Design review of a nanobody against a Colwelliaceae DUF1090 protein

The target was a DUF1090 domain-containing protein from Colwelliaceae.

Target sequence: MSNISNKFLTVPTMTLVGVLFFAWSTSAIASSSCTKLKGCEKKVCEIENQRIIANKHDNKPKVTRLTNALEKVKEQCTNDGLKAELIEDIAEAKTAVTEYEADLNKAVKQKDSDKIFKYKAKIKDKKRKIKQLQKKLSVLD

Starting nanobody, numbered sequentially along the chain: EVQLVESGGGLVQAGGSLRLSCVASGIGANLNRMAWYRQPPGNERDWVATIRGSRIYYADSVKGRFTVSRDNAKNTLYLQMNSLEPEDTATYYCWDRFNRIWGQGTLVTVSS

Folding the sequences together gives this model.
């Protein structure tokens, strides 16, 4: 019953056209264009690429989730919202650095070499994250 | 769907205080990850403070003068603003990061 309907659905016009457009567009553009895009356009491009890959691997549940995510991003994504998220993430990361610096100072005072090594590493990693986030924020301007 | 409504803005003299409220309503409303922003006249929107779970983060320009709190029973986020300066003049917005929604804003004018 469904096989006959799907066969006569033969949405070959719609399915073939859709597949051809998506396959060729994404193959030629996706690997390069997402890296040159920014903000909401980059987010849309990345989700679309993930959807194409999931479809290529026949992962129907992931295709459905990514389709829903794509629709929500197209409706709700704004540069103001992305900026807000980045600003907040930077502020949180800077606070973590301050707290780790206090922990490091305490460890130095106690001559605890294991904690000194630990907190120096945490500070370095968090400062690297701050630099990455600041770069993302600067390209939204 | 979630809605945010700010209130409590007005005219105040420098050195004065105001308390702003942001009431969240609708299915999915919660105060787990919220923020205050402000937009000075003719300028871009600036971050003021963020509350995430039990942690609160402040911009350097307001640290020590502004305090964020929330009342989960009333779905209300507060911004207590003390020692106000003319440079605090702005439209203040609340932001729900989880639902990605802004309020309509409330105007604060600080006169010298």
């Amino acid at each position: 019953m469904s096989n006959i309907s799907n066969k006569f659905l033969t949405v070959p016009t719609m399915t073939l056209v859709g597949v051809l457009f998506f396959a060729w567009s994404t193959s030629a553009i996706a690997s390069s264009s997402c890296t040159k895009l920014k903000g909401c356009e980059k987010k849309v491009c990345e989700i679309e690429n993930q959807r194409i890959i999931a479809n290529k691997h026949d992962n129907k549940p992931k295709v459905t989730r990514l389709t829903n995510a794509l629709e929500k991003v197209k409706e709700q994504c704004t540069n103001d919202g992305l900026k807000a998220e980045l600003i907040e993430d930077i502020a949180e990361a800077k606070t973590a650095v301050t707290e780790y610096e206090a922990d490091l100072n305490k460890a130095v005072k106690q001559k605890d070499s294991d904690k000194i090594f630990k907190y120096k590493a945490k500070i370095k990693d968090k400062k690297r994250k701050i630099k990455q986030l600041q770069k993302k924020l600067s390209v939204l301007d | 769907e979630v809605q945010l409504v700010e209130s409590g803005g007005g005219l105040v003299q420098a050195g004065g205080s105001l308390r702003l409220s942001c009431v969240a309503s609708g299915i999915g409303a919660n105060l787990n990850r919220m923020a205050w922003y402000r937009q000075p006249p003719g300028n871009e929107r600036d971050w003021v403070a963020t509350i995430r779970g039990s942690r609160i983060y402040y911009a350097d320009s307001v640290k020590g003068r502004f305090t964020v709190s929330r009342d989960n029973a009333k779905n209300t986020l507060y911004l207590q603003m003390n020692s106000l300066e003319p440079e605090d003049t702005a439209t203040y917005y609340c932001w729900d990061r989880f639902n990605r929604i802004w309020g309509q804003g409330t105007l604060v004018t600080v006169s010298s």

All structures and binding effects described here were computed, and none was measured.

The first trial made the swaps R33->K/N99->E in the binder's CDR1 and CDR3. This variant was predicted to bind less favorably than the starting design, which remained the template. Binder R33 had formed salt bridges with target D89 and E92, whereas K33 found no steady partner. Binder E99 only grazed target Q76, where N99 had made no lasting contact. New salt bridges from binder R52 to target E88 and D89 apparently did not compensate.

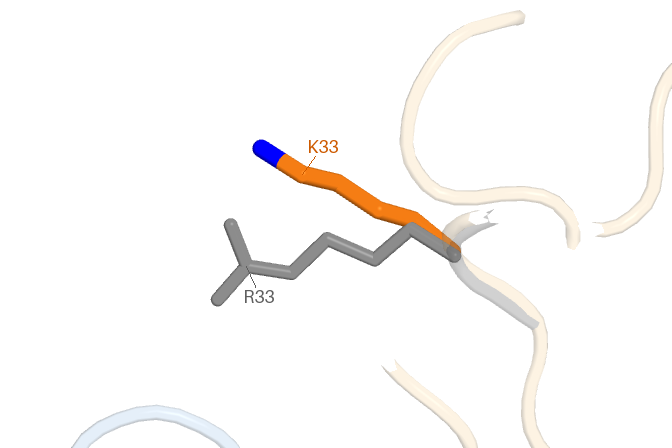
R33->K with the old binder laid onto the new pose, the old side chain gray and the new one orange; target residues, blue in close-ups, are too distant to appear here. Dashes in these pictures mark polar contacts in a single prediction; some don't hold up in repeat predictions, and the text doesn't count them.

The second trial combined Y57->T/R100->Q, in CDR2 and CDR3. The variant showed better predicted binding and became the template. Binder Y57 had rested against target E92 and T95; the smaller threonine kept both, reached target A91 and hydrogen-bonded to T95. Binder R100 had paired with target E85, but close to the positive target K43. Neutral Q100 instead hydrogen-bonded to K43 and lay against target A69 and V73. The pose shifted, and binder R33 lost its salt bridges. Replacing a repulsion with a hydrogen bond plausibly helped, though neither swap could be credited separately.

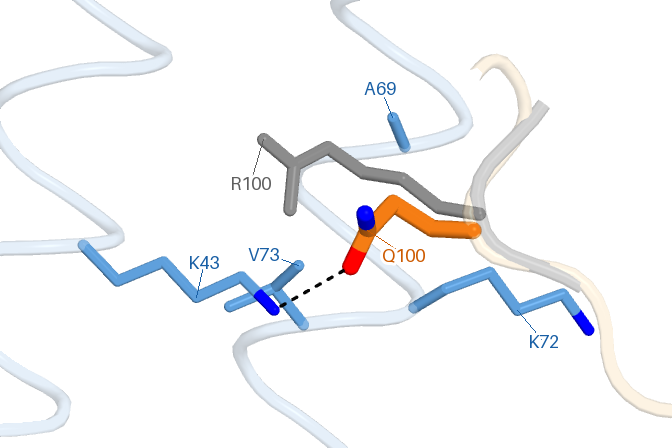
R100->Q with target K43, A69, K72 and V73, the old binder laid onto the new pose.

The third trial made R33->K alone. Following this swap, the modelled complex was far less stable, and the template was kept. Neither residue touched the target steadily, so contacts at this position did not explain the drop. The pose moved, taking binder Y37 off target E88 and bringing binder W95 against target G81 and A84.

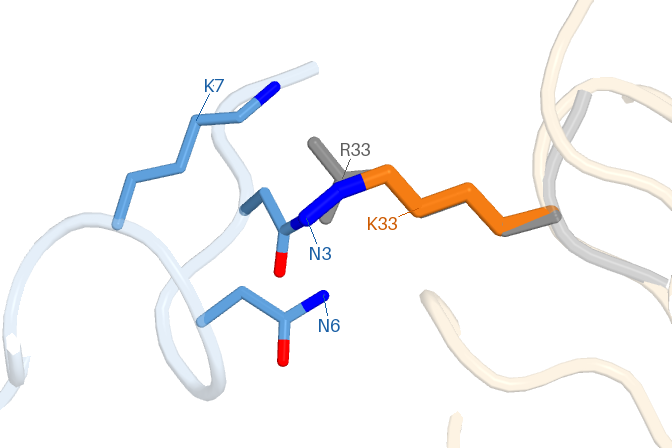
R33->K with target N3, N6 and K7, the old binder laid onto the new pose.

The fourth trial was T57->P in CDR2. The computed verdict was greatly reduced binding. Proline still sat against target A91 and E92, but lost both the packing and the hydrogen bond with target T95. It has no hydroxyl or backbone amide hydrogen to donate, and its ring restricts the backbone, so local strain may have added to the cost.

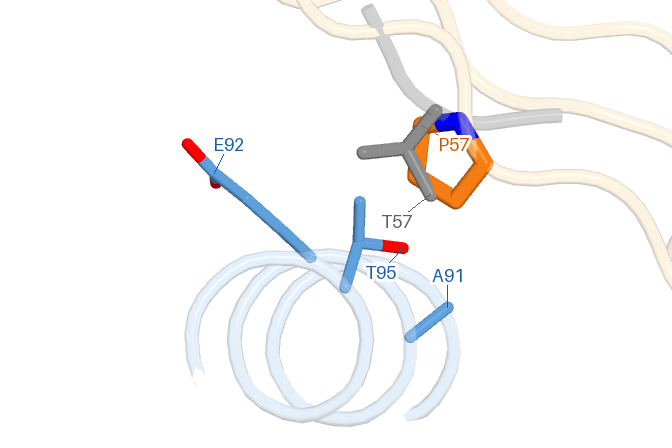
T57->P with target A91, E92 and T95.

The fifth trial introduced T57->F/Q100->R. With these swaps in place, predicted binding fell sharply. Binder F57 covered target A91, E92 and T95 as threonine had, but could not supply the hydrogen bond. Binder R100 gave up glutamine's contacts with target K43, A69 and V73, regaining the salt bridge to target E85 along with the repulsion from K43, and the pose shifted. The pair roughly restored the starting chemistry, suggesting again that the two neutral polar residues together suited this surface better.

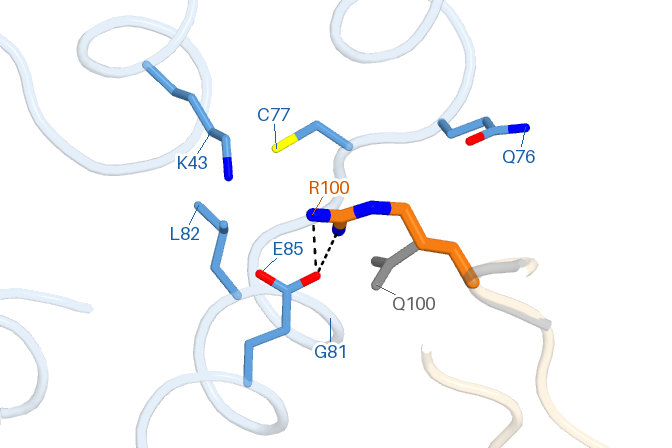
Q100->R with target K43, Q76, G81 and E85 among its neighbors, the old binder laid onto the new pose.

The sixth trial, W95->K at the base of CDR3, left the binder's predicted hold on the target tighter, and the variant became the template. The tryptophan had only brushed target E85 and E88, while lysine formed a salt bridge with E85. That pairing seemed to outweigh the nearby like charge of target K43. Elsewhere, binder E1 and R33 gained salt bridges to target K72 and D89, respectively, while binder T57 lost its contacts with target T95.

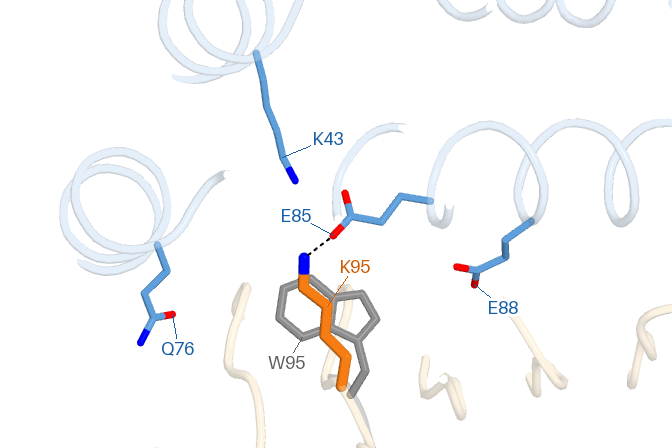
W95->K with target K43, Q76, E85 and E88.

The seventh trial made K95->A/Q100->H in CDR3. This variant was computed to bind less favorably than the template. Alanine, short and uncharged, lost the salt bridge to target E85. Histidine stayed against target A69 and V73 but lacked glutamine's hydrogen bond to target K43. Either loss could have been responsible, and a new salt bridge from binder R97 to target E85 did not rescue the pair.

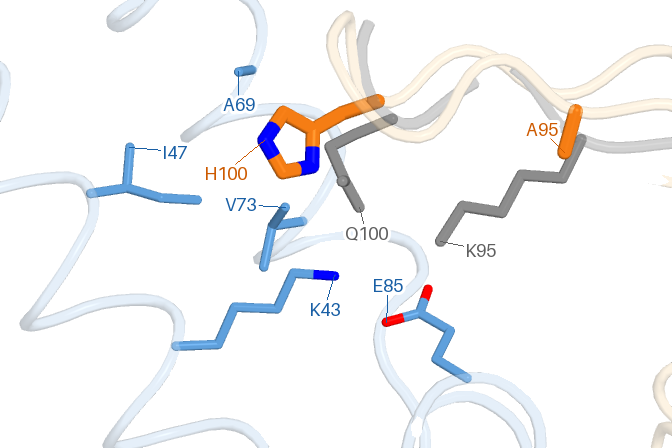
K95->A/Q100->H with target K43, I47, A69, V73 and E85.

The eighth trial applied R33->K/N99->E to the current template. The variant showed poorer predicted binding. Binder K33 kept arginine's salt bridge to target D89 and added one to target E92. Binder N99 had skimmed target R65 and A69, and the glutamate settled against R65 without forming a salt bridge. Meanwhile, the backbone hydrogen bond between binder F98 and target R65 disappeared. With gains as well as a loss, the contacts gave no clear explanation.

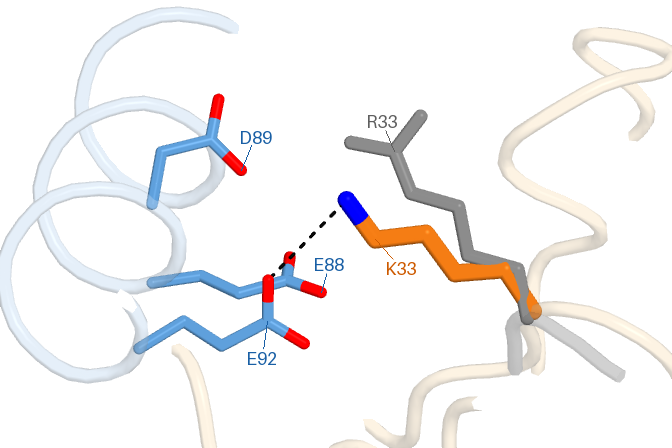
R33->K with target E88, D89 and E92.

The ninth trial paired T50->K/Q100->R, in CDR2 and CDR3. Following these swaps, the complex was predicted to be far less stable, and the binder could not be placed reliably. In the template, binder T50 had fitted against target E88 and hydrogen-bonded to it, while binder Q100 had engaged target K43, A69 and V73. Lysine may have been too long for the first site despite its complementary charge, and arginine may have revived the repulsion at the second.

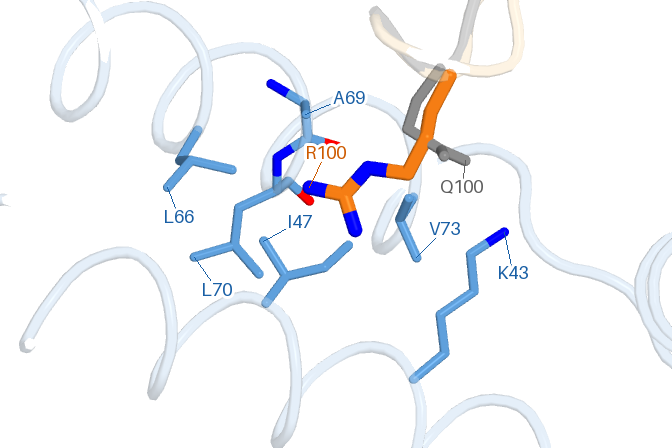
Q100->R with target K43, L66, A69 and V73 among its neighbors, the variant laid onto the template's pose.

The tenth trial was I101->Q in CDR3. The computed verdict was essentially unchanged binding, and the template stayed as it was. Isoleucine had leaned on target K72, which glutamine only just reached. That hydrophobic contact therefore appeared to contribute little in this design.

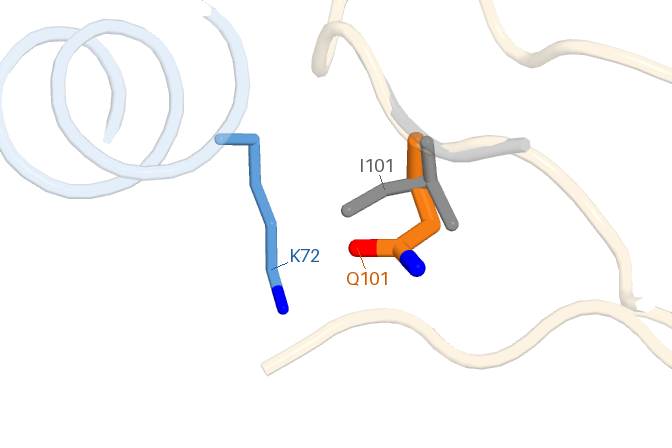
I101->Q with target K72.

The eleventh trial made N99->E alone. With it in place, predicted binding fell. Binder E99 again lay against target R65, replacing asparagine's faint contacts with target R65 and A69, but the opposite charges formed no salt bridge. Binder F98 lost its backbone hydrogen bond with R65, and binder E1 lost its salt bridge to target K72. In this setting, the closer packing apparently did not repay the changes around it.

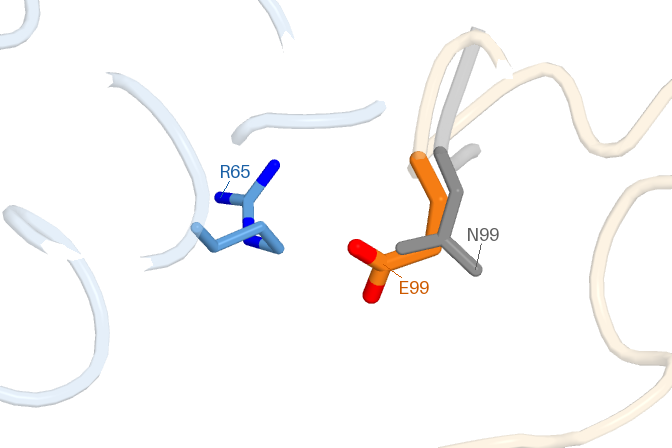
N99->E with target R65.

The twelfth trial, N32->P in CDR1, left the modelled hold on the target about as it was, and the swap was not carried forward. Neither residue made a lasting target contact. The neighboring binder R33 gained salt bridges to target E88 and E92, showing that extra charge pairs in a model need not bring a better prediction.

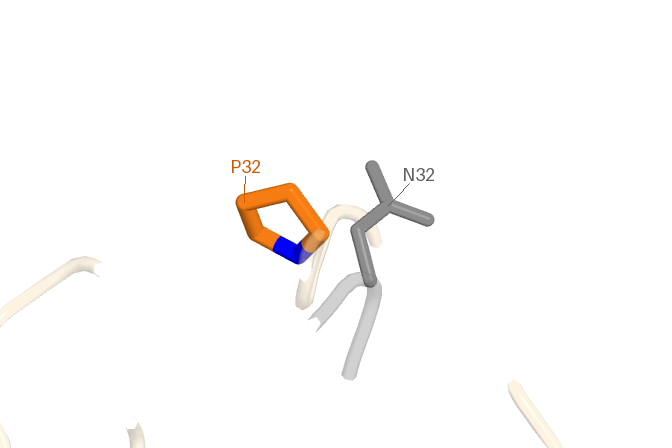
N32->P, with no target residue near enough to be drawn.

The thirteenth trial made T57->K. In complex with the target, this variant was predicted to bind less favorably than the template. Threonine had sat against target A91 and E92; lysine formed a salt bridge with E92 but left A91, and the binder adopted a different pose. Binder R52 already paired with E92 in the template, so another long, positive side chain may have offered little while disturbing the fit.

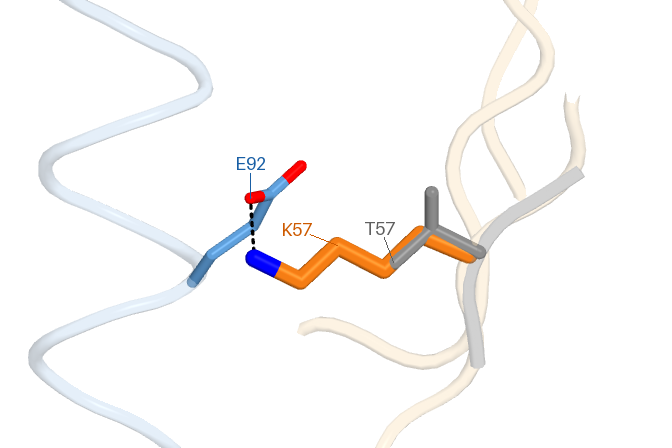
T57->K with target E92, the old binder laid onto the new pose.

The fourteenth trial combined R52->A/T57->S in CDR2. The variant showed much poorer predicted binding and had no dependable pose. Alanine removed the side chain that had packed and formed a salt bridge with target E92. Serine kept a hydroxyl but lacked threonine's methyl group, at a position that had touched target A91 and E92. Trimming both probably left CDR2 too little purchase on this helix, though their separate costs were unknown.

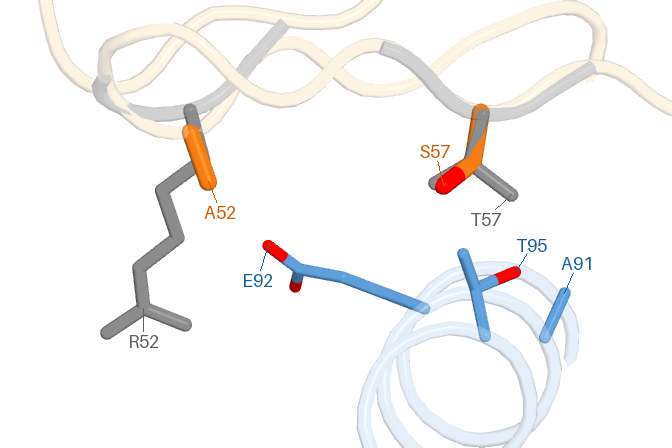
R52->A/T57->S with target A91, E92 and T95, the variant laid onto the template's pose.

The fifteenth trial introduced F98->Y/N99->S in CDR3. Following these swaps, the modelled complex was less stable. Binder F98 had held target R65 through packing and a backbone hydrogen bond, whereas tyrosine merely grazed target R65 and A69. Serine, like the asparagine before it, made only faint contacts, now with target N68 and A69. The looser contact with R65 was a likely cause, but either swap could have produced it.

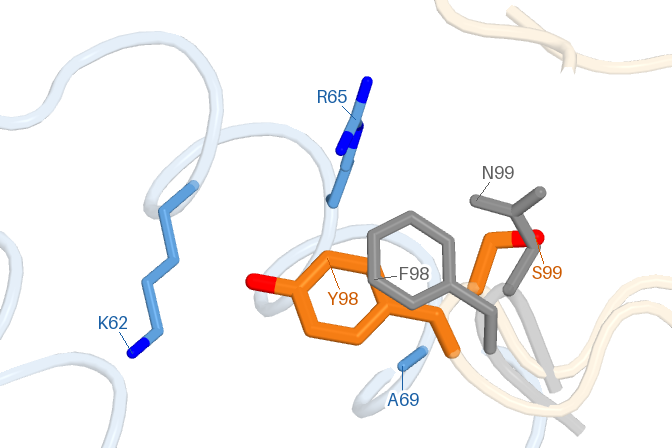
F98->Y/N99->S with target K62, R65 and A69.

The sixteenth trial brought together N99->E/I101->Q. The pair left the predicted hold on the target tighter, and this variant became the template. Locally, each swap behaved as before: binder E99 lay against target R65, binder Q101 scarcely reached target K72, and binder F98 lost its backbone hydrogen bond. Farther away, binder T57 recovered its packing and hydrogen bond with target T95, binder Y37 moved from target E85 to E88, and binder E44 lost a salt bridge to target K83. Since one swap had been unfavorable alone and the other neutral, the gain depended on the combination, perhaps through a subtle reseating along the helix.

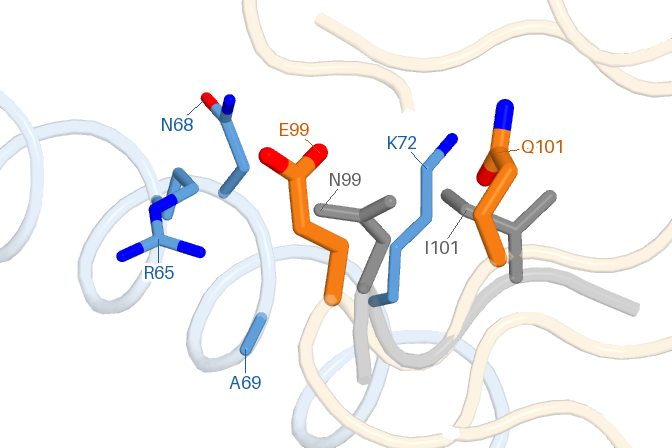
N99->E/I101->Q with target R65, N68, A69 and K72.

The seventeenth trial was T57->S/R97->T, in CDR2 and CDR3. The computed verdict was greatly reduced binding, with no trustworthy placement of the binder. Binder R97 had formed salt bridges with target E85, E88 and D89, an acidic cluster that a short, neutral threonine could hardly serve. Binder T57 had touched target A91, E92 and T95. Losing the arginine was a plausible cause, but serine at position 57 was never tried alone and could also have contributed.

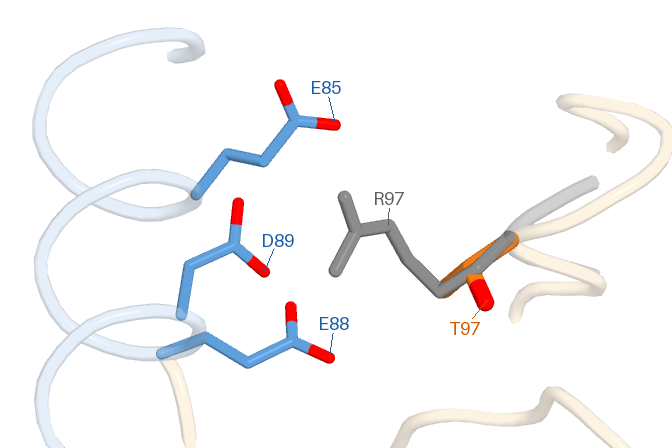
R97->T with target E85, E88 and D89, the variant laid onto the template's pose.

The eighteenth trial made Q100->L/Q101->Y in CDR3. With both in place, predicted binding fell steeply, and no reliable pose emerged. Leucine might have suited target A69 and V73, but its side chain could not reproduce glutamine's hydrogen bond to target K43. Tyrosine added a bulky ring where binder Q101 had lightly touched target K72. Either change could have unsettled the loop.

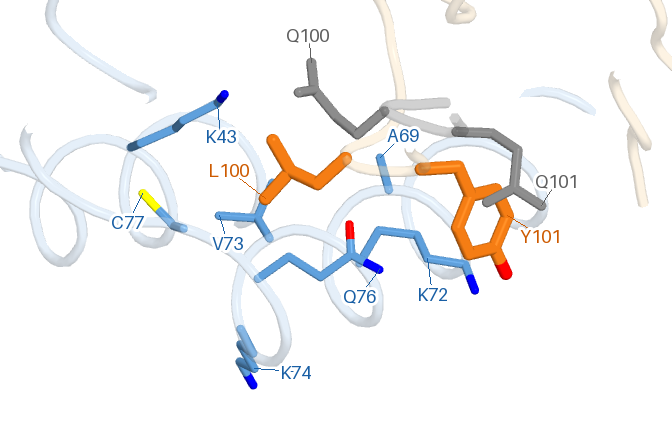
Q100->L/Q101->Y with target K43, A69, K72 and V73 among their neighbors, the variant laid onto the template's pose.

The best design overall came from the sixteenth trial and carried Y57->T/W95->K/N99->E/R100->Q/I101->Q. It was predicted to bind far better than the starting nanobody, with a confidently modelled interface.

Final sequence: EVQLVESGGGLVQAGGSLRLSCVASGIGANLNRMAWYRQPPGNERDWVATIRGSRITYADSVKGRFTVSRDNAKNTLYLQMNSLEPEDTATYYCKDRFEQQWGQGTLVTVSS

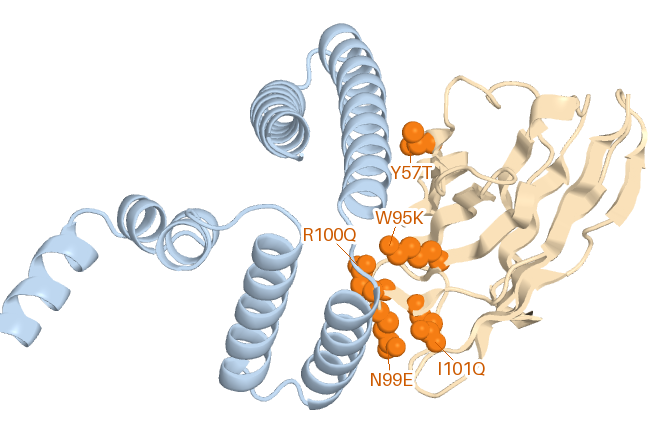
The whole final complex, with the target pale blue, the binder pale orange and the side chains that differ from the start as orange spheres.

Overall, the predictions favored positive side chains along the target's acidic helix. Binder K95 paired with target E85, binder R97 with target E85, E88 and D89, binder R33 with target D89, and binder R52 with target E92. Binder R55, never varied, reached target E92 and E99. Among these charges, the preferred design had small threonines that both packed and hydrogen-bonded: binder T50 at target E88, and binder T57 at target T95. The binder's framework residues Y37 and W47, also unvaried, covered target A84, E88 and A91.

Beside that helix, the predictions favored a neutral, hydrogen-bonding glutamine at binder position 100, facing target K43, A69 and V73, and kept binder F98 against target K62, R65 and L66. Glutamate at binder position 99 was predicted to help only together with glutamine at 101. The predictions argued against lysine at binder position 33 and proline or lysine at 57. On the weaker evidence of paired swaps, they also argued against removing the binder's positive charges at 52, 95 or 97, placing lysine at 50, or replacing Q100 with arginine, histidine or leucine.